# Fitting a nanobody to a charged and hydrophobic site on a bacterial carrier domain

The site on this bacterial carrier domain-containing protein posed a mixed chemical problem. Its largely helical surface combined aromatic and aliphatic side chains with glutamates, lysines and an arginine, so a binder had to cover nonpolar surface without burying an unpaired charge.

Target sequence: MATELTPTEKIIRDFLLEEILYDKQLADLGPQDLLLENELMDSISIMQTVAFCEQIFEISIPEEELLPDHFENIRAISQLVERQLADKRASQ

Starting nanobody: QVQLVESGGGSVQPGESLRLSCQASGRSFDIFVFAWYRQAPGKQRELVARINVADITKYGDSAWGRFTISRDNTRNTVYLQMTSLNVEDTAVYYCNGQTPPSVITGESYDYWGRGTQVTVSS

Both chains are numbered sequentially, not by an antibody scheme. Nothing was measured in a lab: the structures were computed, and each effect was judged by how a model rated the interface. Every step altered the best nanobody so far, called the template, and was compared with it.

## Step 1: I31V and S102Q

Changing I to V at position 31 and S to Q at position 102 scored below the template. In CDR1, I31 had grazed the target's I11, F52 and I56, while S102 in CDR3 had hydrogen-bonded to target E19. The variant had no reliable pose, so neither the shorter hydrophobe nor the longer polar side chain could be singled out.

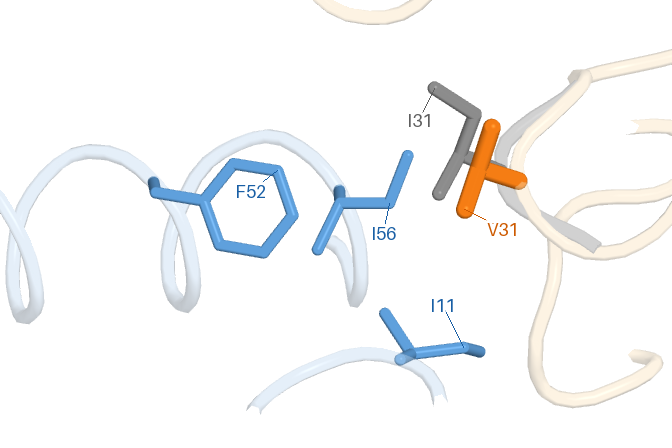
I31V near target I11, F52 and I56, with the old side chain gray, the new one orange and target residues blue. These views use one predicted model apiece and draw its polar contacts as dashes; the discussion ignores those that don't recur across predictions.

## Step 2: N52E

Substituting N to E at position 52 was predicted to be harmful. This CDR2 asparagine had rested against target E58 and hydrogen-bonded to it. The new placement was uncertain, but glutamate probably traded a hydrogen-bond donor for charge repulsion.

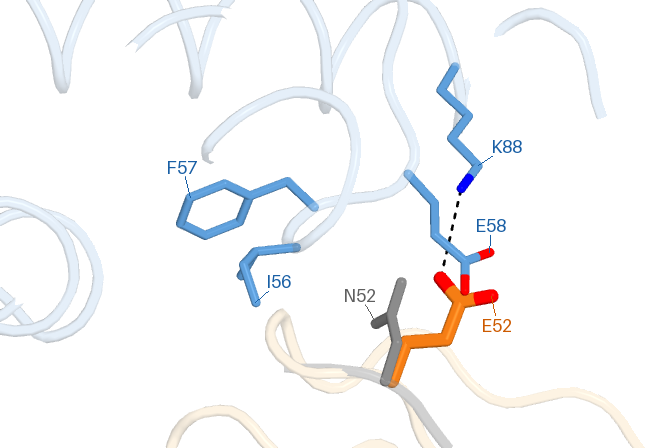
N52E near target I56, F57, E58 and K88.

## Step 3: D30S and I104P

D to S at position 30, together with I to P at position 104, scored lower. D30 in CDR1 had only brushed target I11, whereas I104 in CDR3 had lain against target E19 and Y22, its backbone hydrogen-bonding to E19. Proline lacks a backbone NH and may have broken that bond, though no dependable pose emerged and D30S could also have contributed.

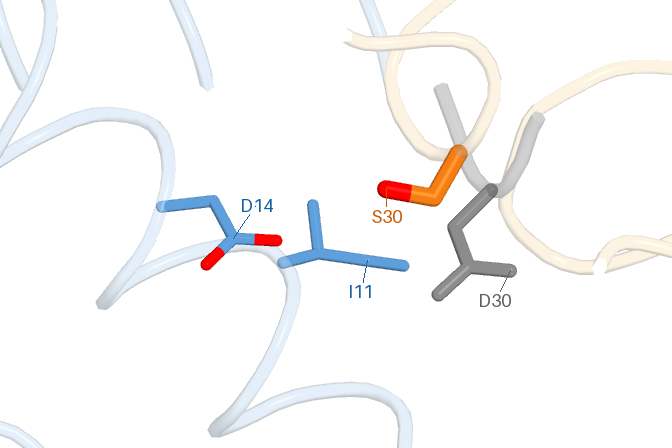
D30S near target I11 and D14.

## Step 4: A54L

The substitution of A to L at position 54 was predicted to hurt. In CDR2, alanine had sat against target L85 and made a backbone hydrogen bond to target R89. The variant could not be placed with confidence, perhaps because leucine was too bulky for so close an approach.

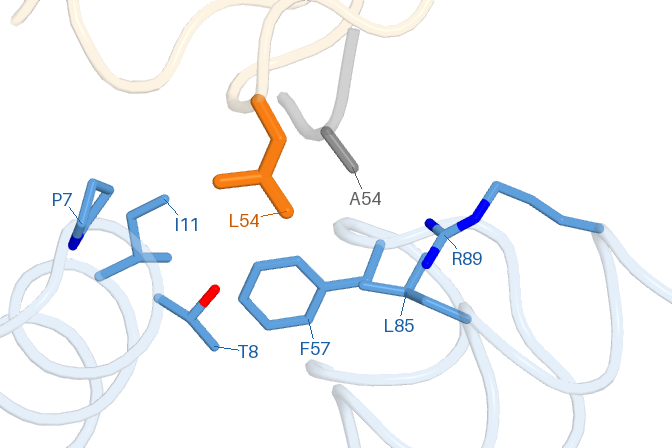
A54L near target I11, F57, L85 and R89.

## Step 5: S28G

S to G at position 28 scored about level with the template, which was retained. Neither residue made a lasting target contact from this CDR1 position, so the hydroxyl appeared dispensable.

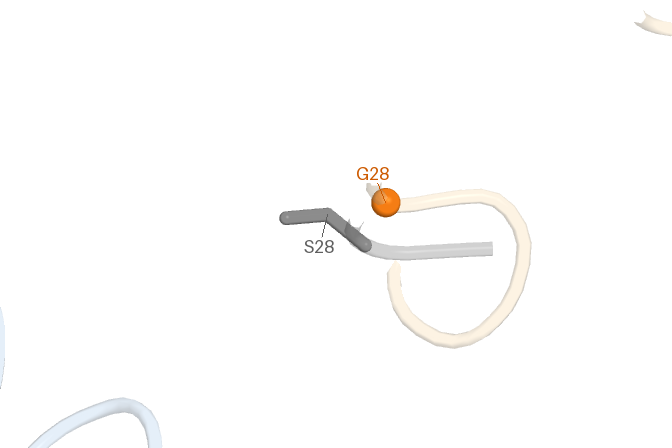
S28G, with no target residue close enough to be drawn.

## Step 6: V33R

With V to R at position 33, the nanobody fell below the template. The CDR1 valine had barely reached target E58. Arginine might have paired with that acid, yet no convincing pose formed. It may have crowded the binder's R50 and N52, which already engaged E58.

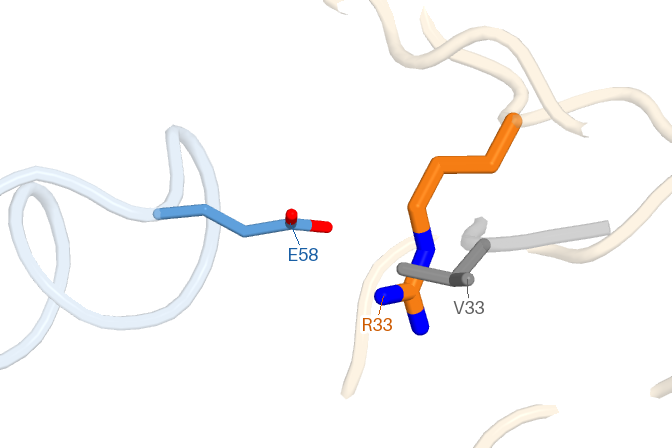
V33R near target E58.

## Step 7: I31T and N52T

Combining I to T at position 31 with N to T at position 52 was predicted to be harmful. The first put a hydroxyl beside the target's hydrophobic I11, F52 and I56, and the second shortened a hydrogen-bond partner of target E58. Either could have mattered, and the pose was too uncertain to tell.

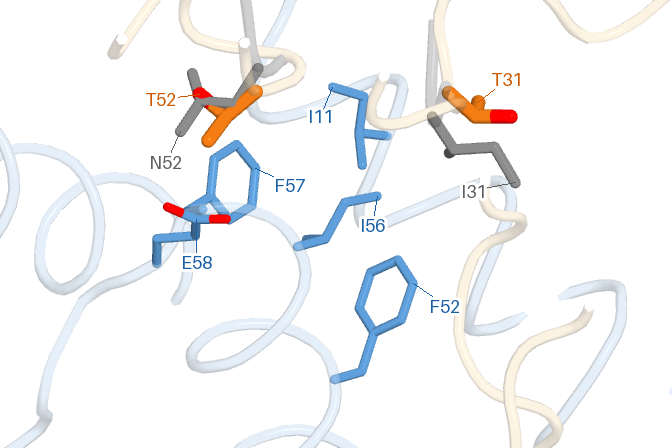
N52T and I31T near target I11, F52, I56, F57 and E58.

## Step 8: I104K

I to K at position 104 was predicted to be harmless but no improvement, and was not kept. Lysine preserved the backbone bond to target E19 and the contact with Y22, and exchanged packing against E19 for a hydrogen bond to the backbone of target E18. The position evidently tolerated a long, positive side chain.

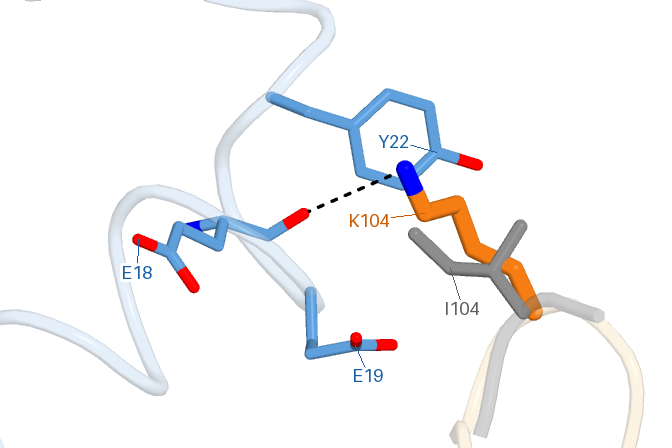
I104K near target E18, E19 and Y22.

## Step 9: I56T

Changing I to T at position 56 scored below the template. The binder's isoleucine, in CDR2, had leaned on target K88, and the variant lacked a trustworthy pose. Threonine plausibly gave up nonpolar contact without offering a charge in return.

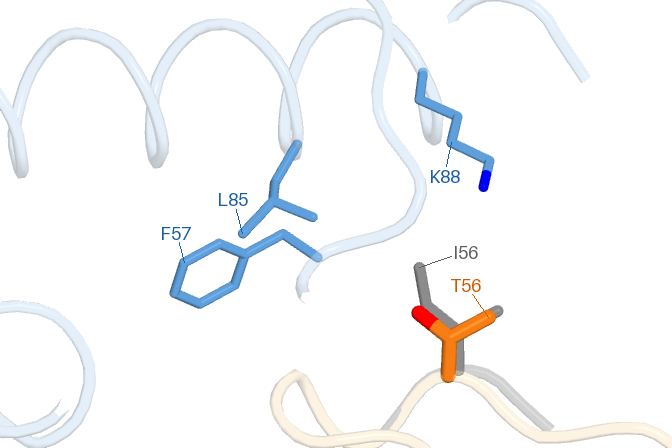
Binder I56T near target F57, L85 and K88.

## Step 10: V53L

V to L at position 53 was predicted to be harmful. This CDR2 valine had nestled among the target's I11, I56 and F57. Leucine is also hydrophobic, but larger and differently branched, and the loss of a clear pose suggested that shape mattered here.

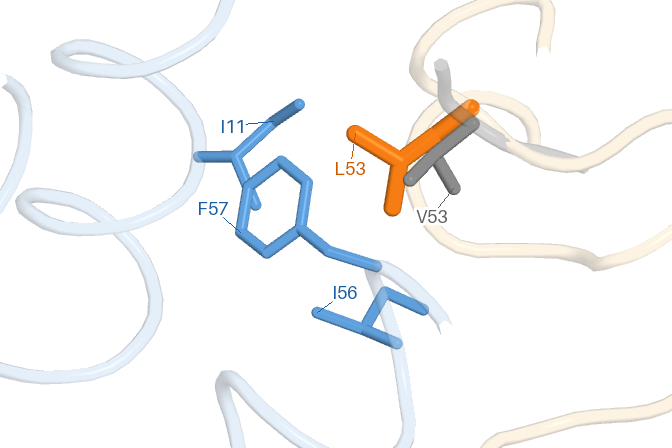
V53L near target I11, I56 and F57.

## Step 11: N52Y and P100E

The pair N to Y at position 52 and P to E at position 100 scored lower and yielded no settled pose. Tyrosine replaced the compact amide bonded to target E58, while glutamate put a charge where the CDR3 proline had touched target I56. Crowding and charge burial were both plausible costs.

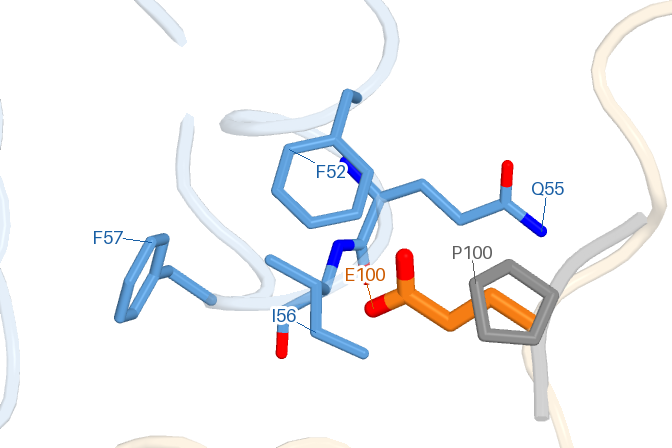
P100E, with the variant laid onto the earlier design's pose, near target F52, Q55, I56 and F57.

## Step 12: I56D and I104R

I to D at position 56 with I to R at position 104 scored above the template, and both were carried forward. Where isoleucine had merely touched target K88, aspartate formed salt bridges with K88 and R89. R104 kept its predecessor's contacts with target E19 and Y22. The new charge pairs were the likelier source of the gain, although neither substitution was tested alone.

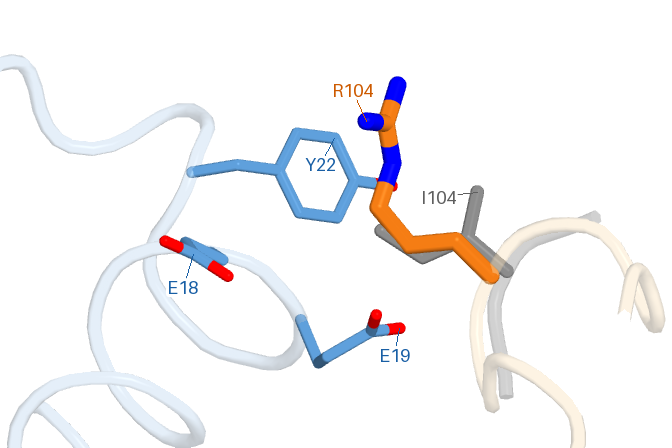
I104R near target E18, E19 and Y22.

## Step 13: D56Q and R104H

Substituting D to Q at position 56 and R to H at position 104 was predicted to be harmful. Neutral glutamine only rested against target K88, so both salt bridges vanished, as did the bond from binder A54 to target R89. Histidine still lay against target E19 and Y22 and hydrogen-bonded to the backbone of E19, which pointed toward position 56 without proving it responsible.

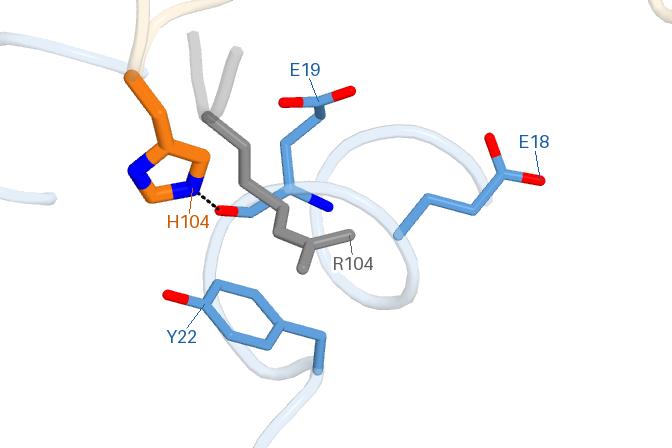
R104H near target E18, E19 and Y22.

## Step 14: V33T

V to T at position 33 was predicted to be helpful and entered the template. Neither of these similarly sized residues touched the target consistently. Elsewhere, binder D30 lost a salt bridge it had acquired with target K10, and binder P100 lost contact with target I56. The contacts did not explain the gain.

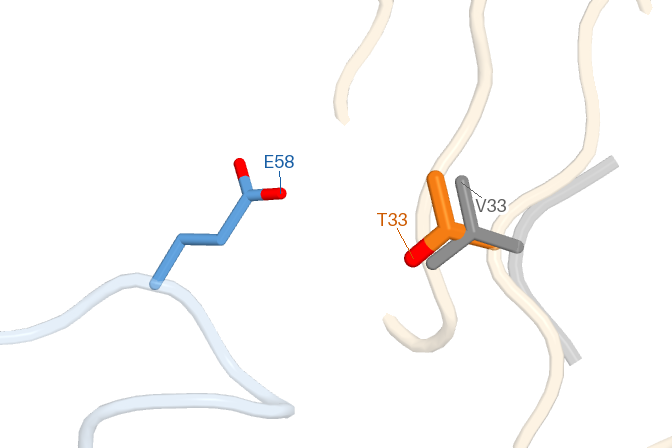
V33T near target E58.

## Step 15: V103K

The variant with V to K at position 103 scored below the template. In CDR3, valine had packed against target F15, E19 and Q48. Lysine retained only the backbone bond to E19, and binder P100 lost touch with target F52. Despite the nearby acid, this spot seemed to need nonpolar packing more than positive charge.

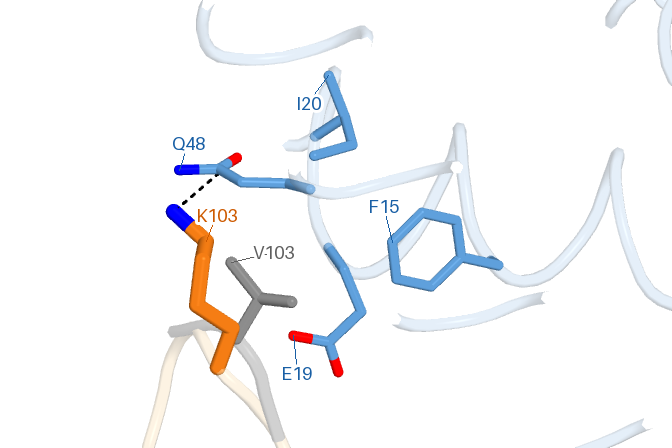
V103K near target F15, E19, I20 and Q48.

## Step 16: S102M

S to M at position 102 was predicted to be neutral, leaving the template unchanged. Methionine replaced the hydrogen bond to target E19 with packing against it. Binder V103 stopped packing against E19, while P100 regained target I56, so gains and losses may have cancelled.

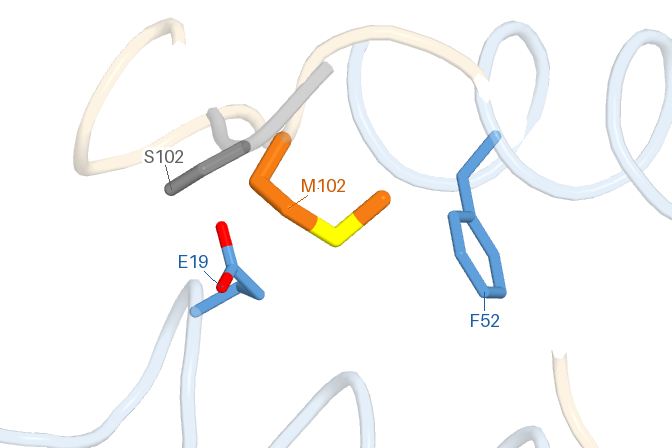
S102M near target E19 and F52.

## Step 17: R50K and V103H

R to K at position 50, alongside V to H at position 103, scored lower. In CDR2, arginine had formed a salt bridge with target E58, which lysine scarcely reached. Histidine kept target F15, Q48 and the backbone bond to E19 but no longer packed against E19, while binder P100 picked up target I56. The lost salt bridge was a likely cost, though histidine may have shared the blame.

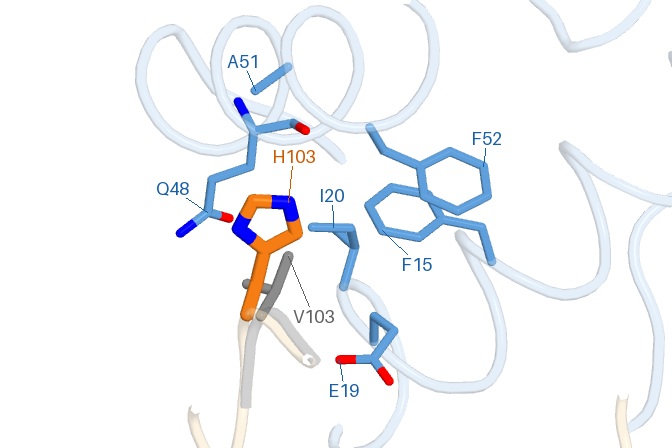
V103H near target F15, E19, I20, Q48 and F52.

## Step 18: K58N and P100V

K to N at position 58 plus P to V at position 100 scored above the template, and both were adopted. Binder position 58, in CDR2, had no stable target contact before or after. Valine kept proline's contacts with target F52 and Q55 and added target I56. Fuller coverage of that hydrophobic patch could explain the gain, but an indirect effect of N58 remained possible.

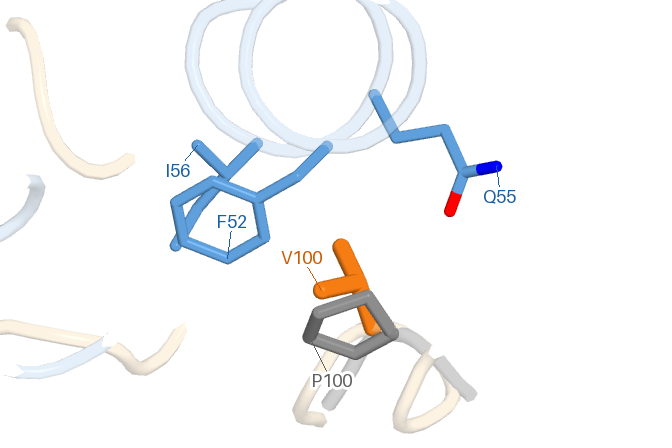
P100V near target F52, Q55 and I56.

## Step 19: D55G and D56I

D to G at position 55 with D to I at position 56 scored far below the template. Position 55, in CDR2, made no persistent target contact in either form. Isoleucine exchanged the salt bridges to target K88 and R89 for glancing contacts with F57, E58 and L85, and binder A54 again lost its bond to R89. This echoed step 13, although glycine may also have loosened the loop.

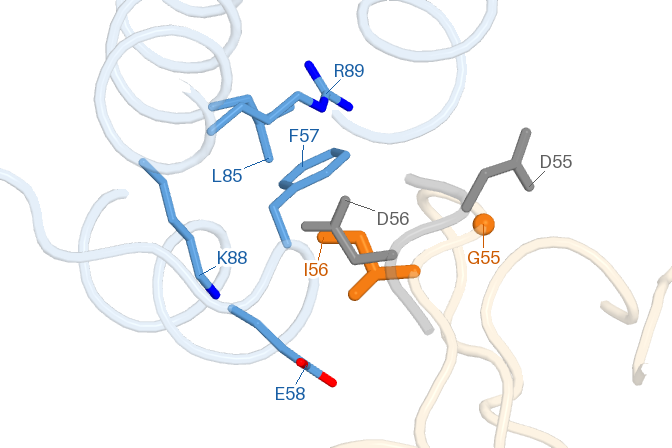
Binder D56I and D55G near target F57, E58, L85, K88 and R89.

## The best design and what this target wants

The template from step 18 was the best design, carrying V33T, I56D, K58N, P100V and I104R. It scored far above the starting nanobody, with a confidently predicted interface.

Final nanobody: QVQLVESGGGSVQPGESLRLSCQASGRSFDIFTFAWYRQAPGKQRELVARINVADDTNYGDSAWGRFTISRDNTRNTVYLQMTSLNVEDTAVYYCNGQTVPSVRTGESYDYWGRGTQVTVSS

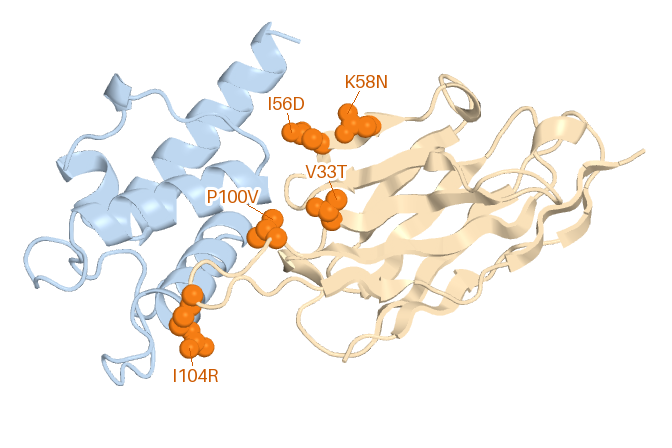
The final complex, with the target pale blue, the binder pale orange and side chains that differ from the start as orange spheres.

The predictions favored compact hydrophobes over the target's nonpolar surface. Binder V53 met target I11, I56 and F57, V100 covered F52, Q55 and I56, and V103 lay on F15. Binder I31 also touched target I56, and small A54 sat against L85.

Around these, the predictions favored complementary polar groups: binder D56 for target K88 and R89, R50 and N52 for target E58, and D30, whose salt bridge to target K10 was present in the final model. Target E19 took hydrogen bonds from binder S102 and the backbones of V103 and R104. Position 102 also tolerated methionine, and 104 accepted isoleucine, lysine or arginine against target Y22. Threonine was preferred at 33, for unclear reasons.

The models argued against leucine at binder positions 53 and 54, arginine at 33, an acid at 52 and lysine at 103. With less certainty, because the substitutions came in pairs, they also argued against removing the acid at 56, replacing the arginine at 50, or introducing glutamate at 100 or proline at 104.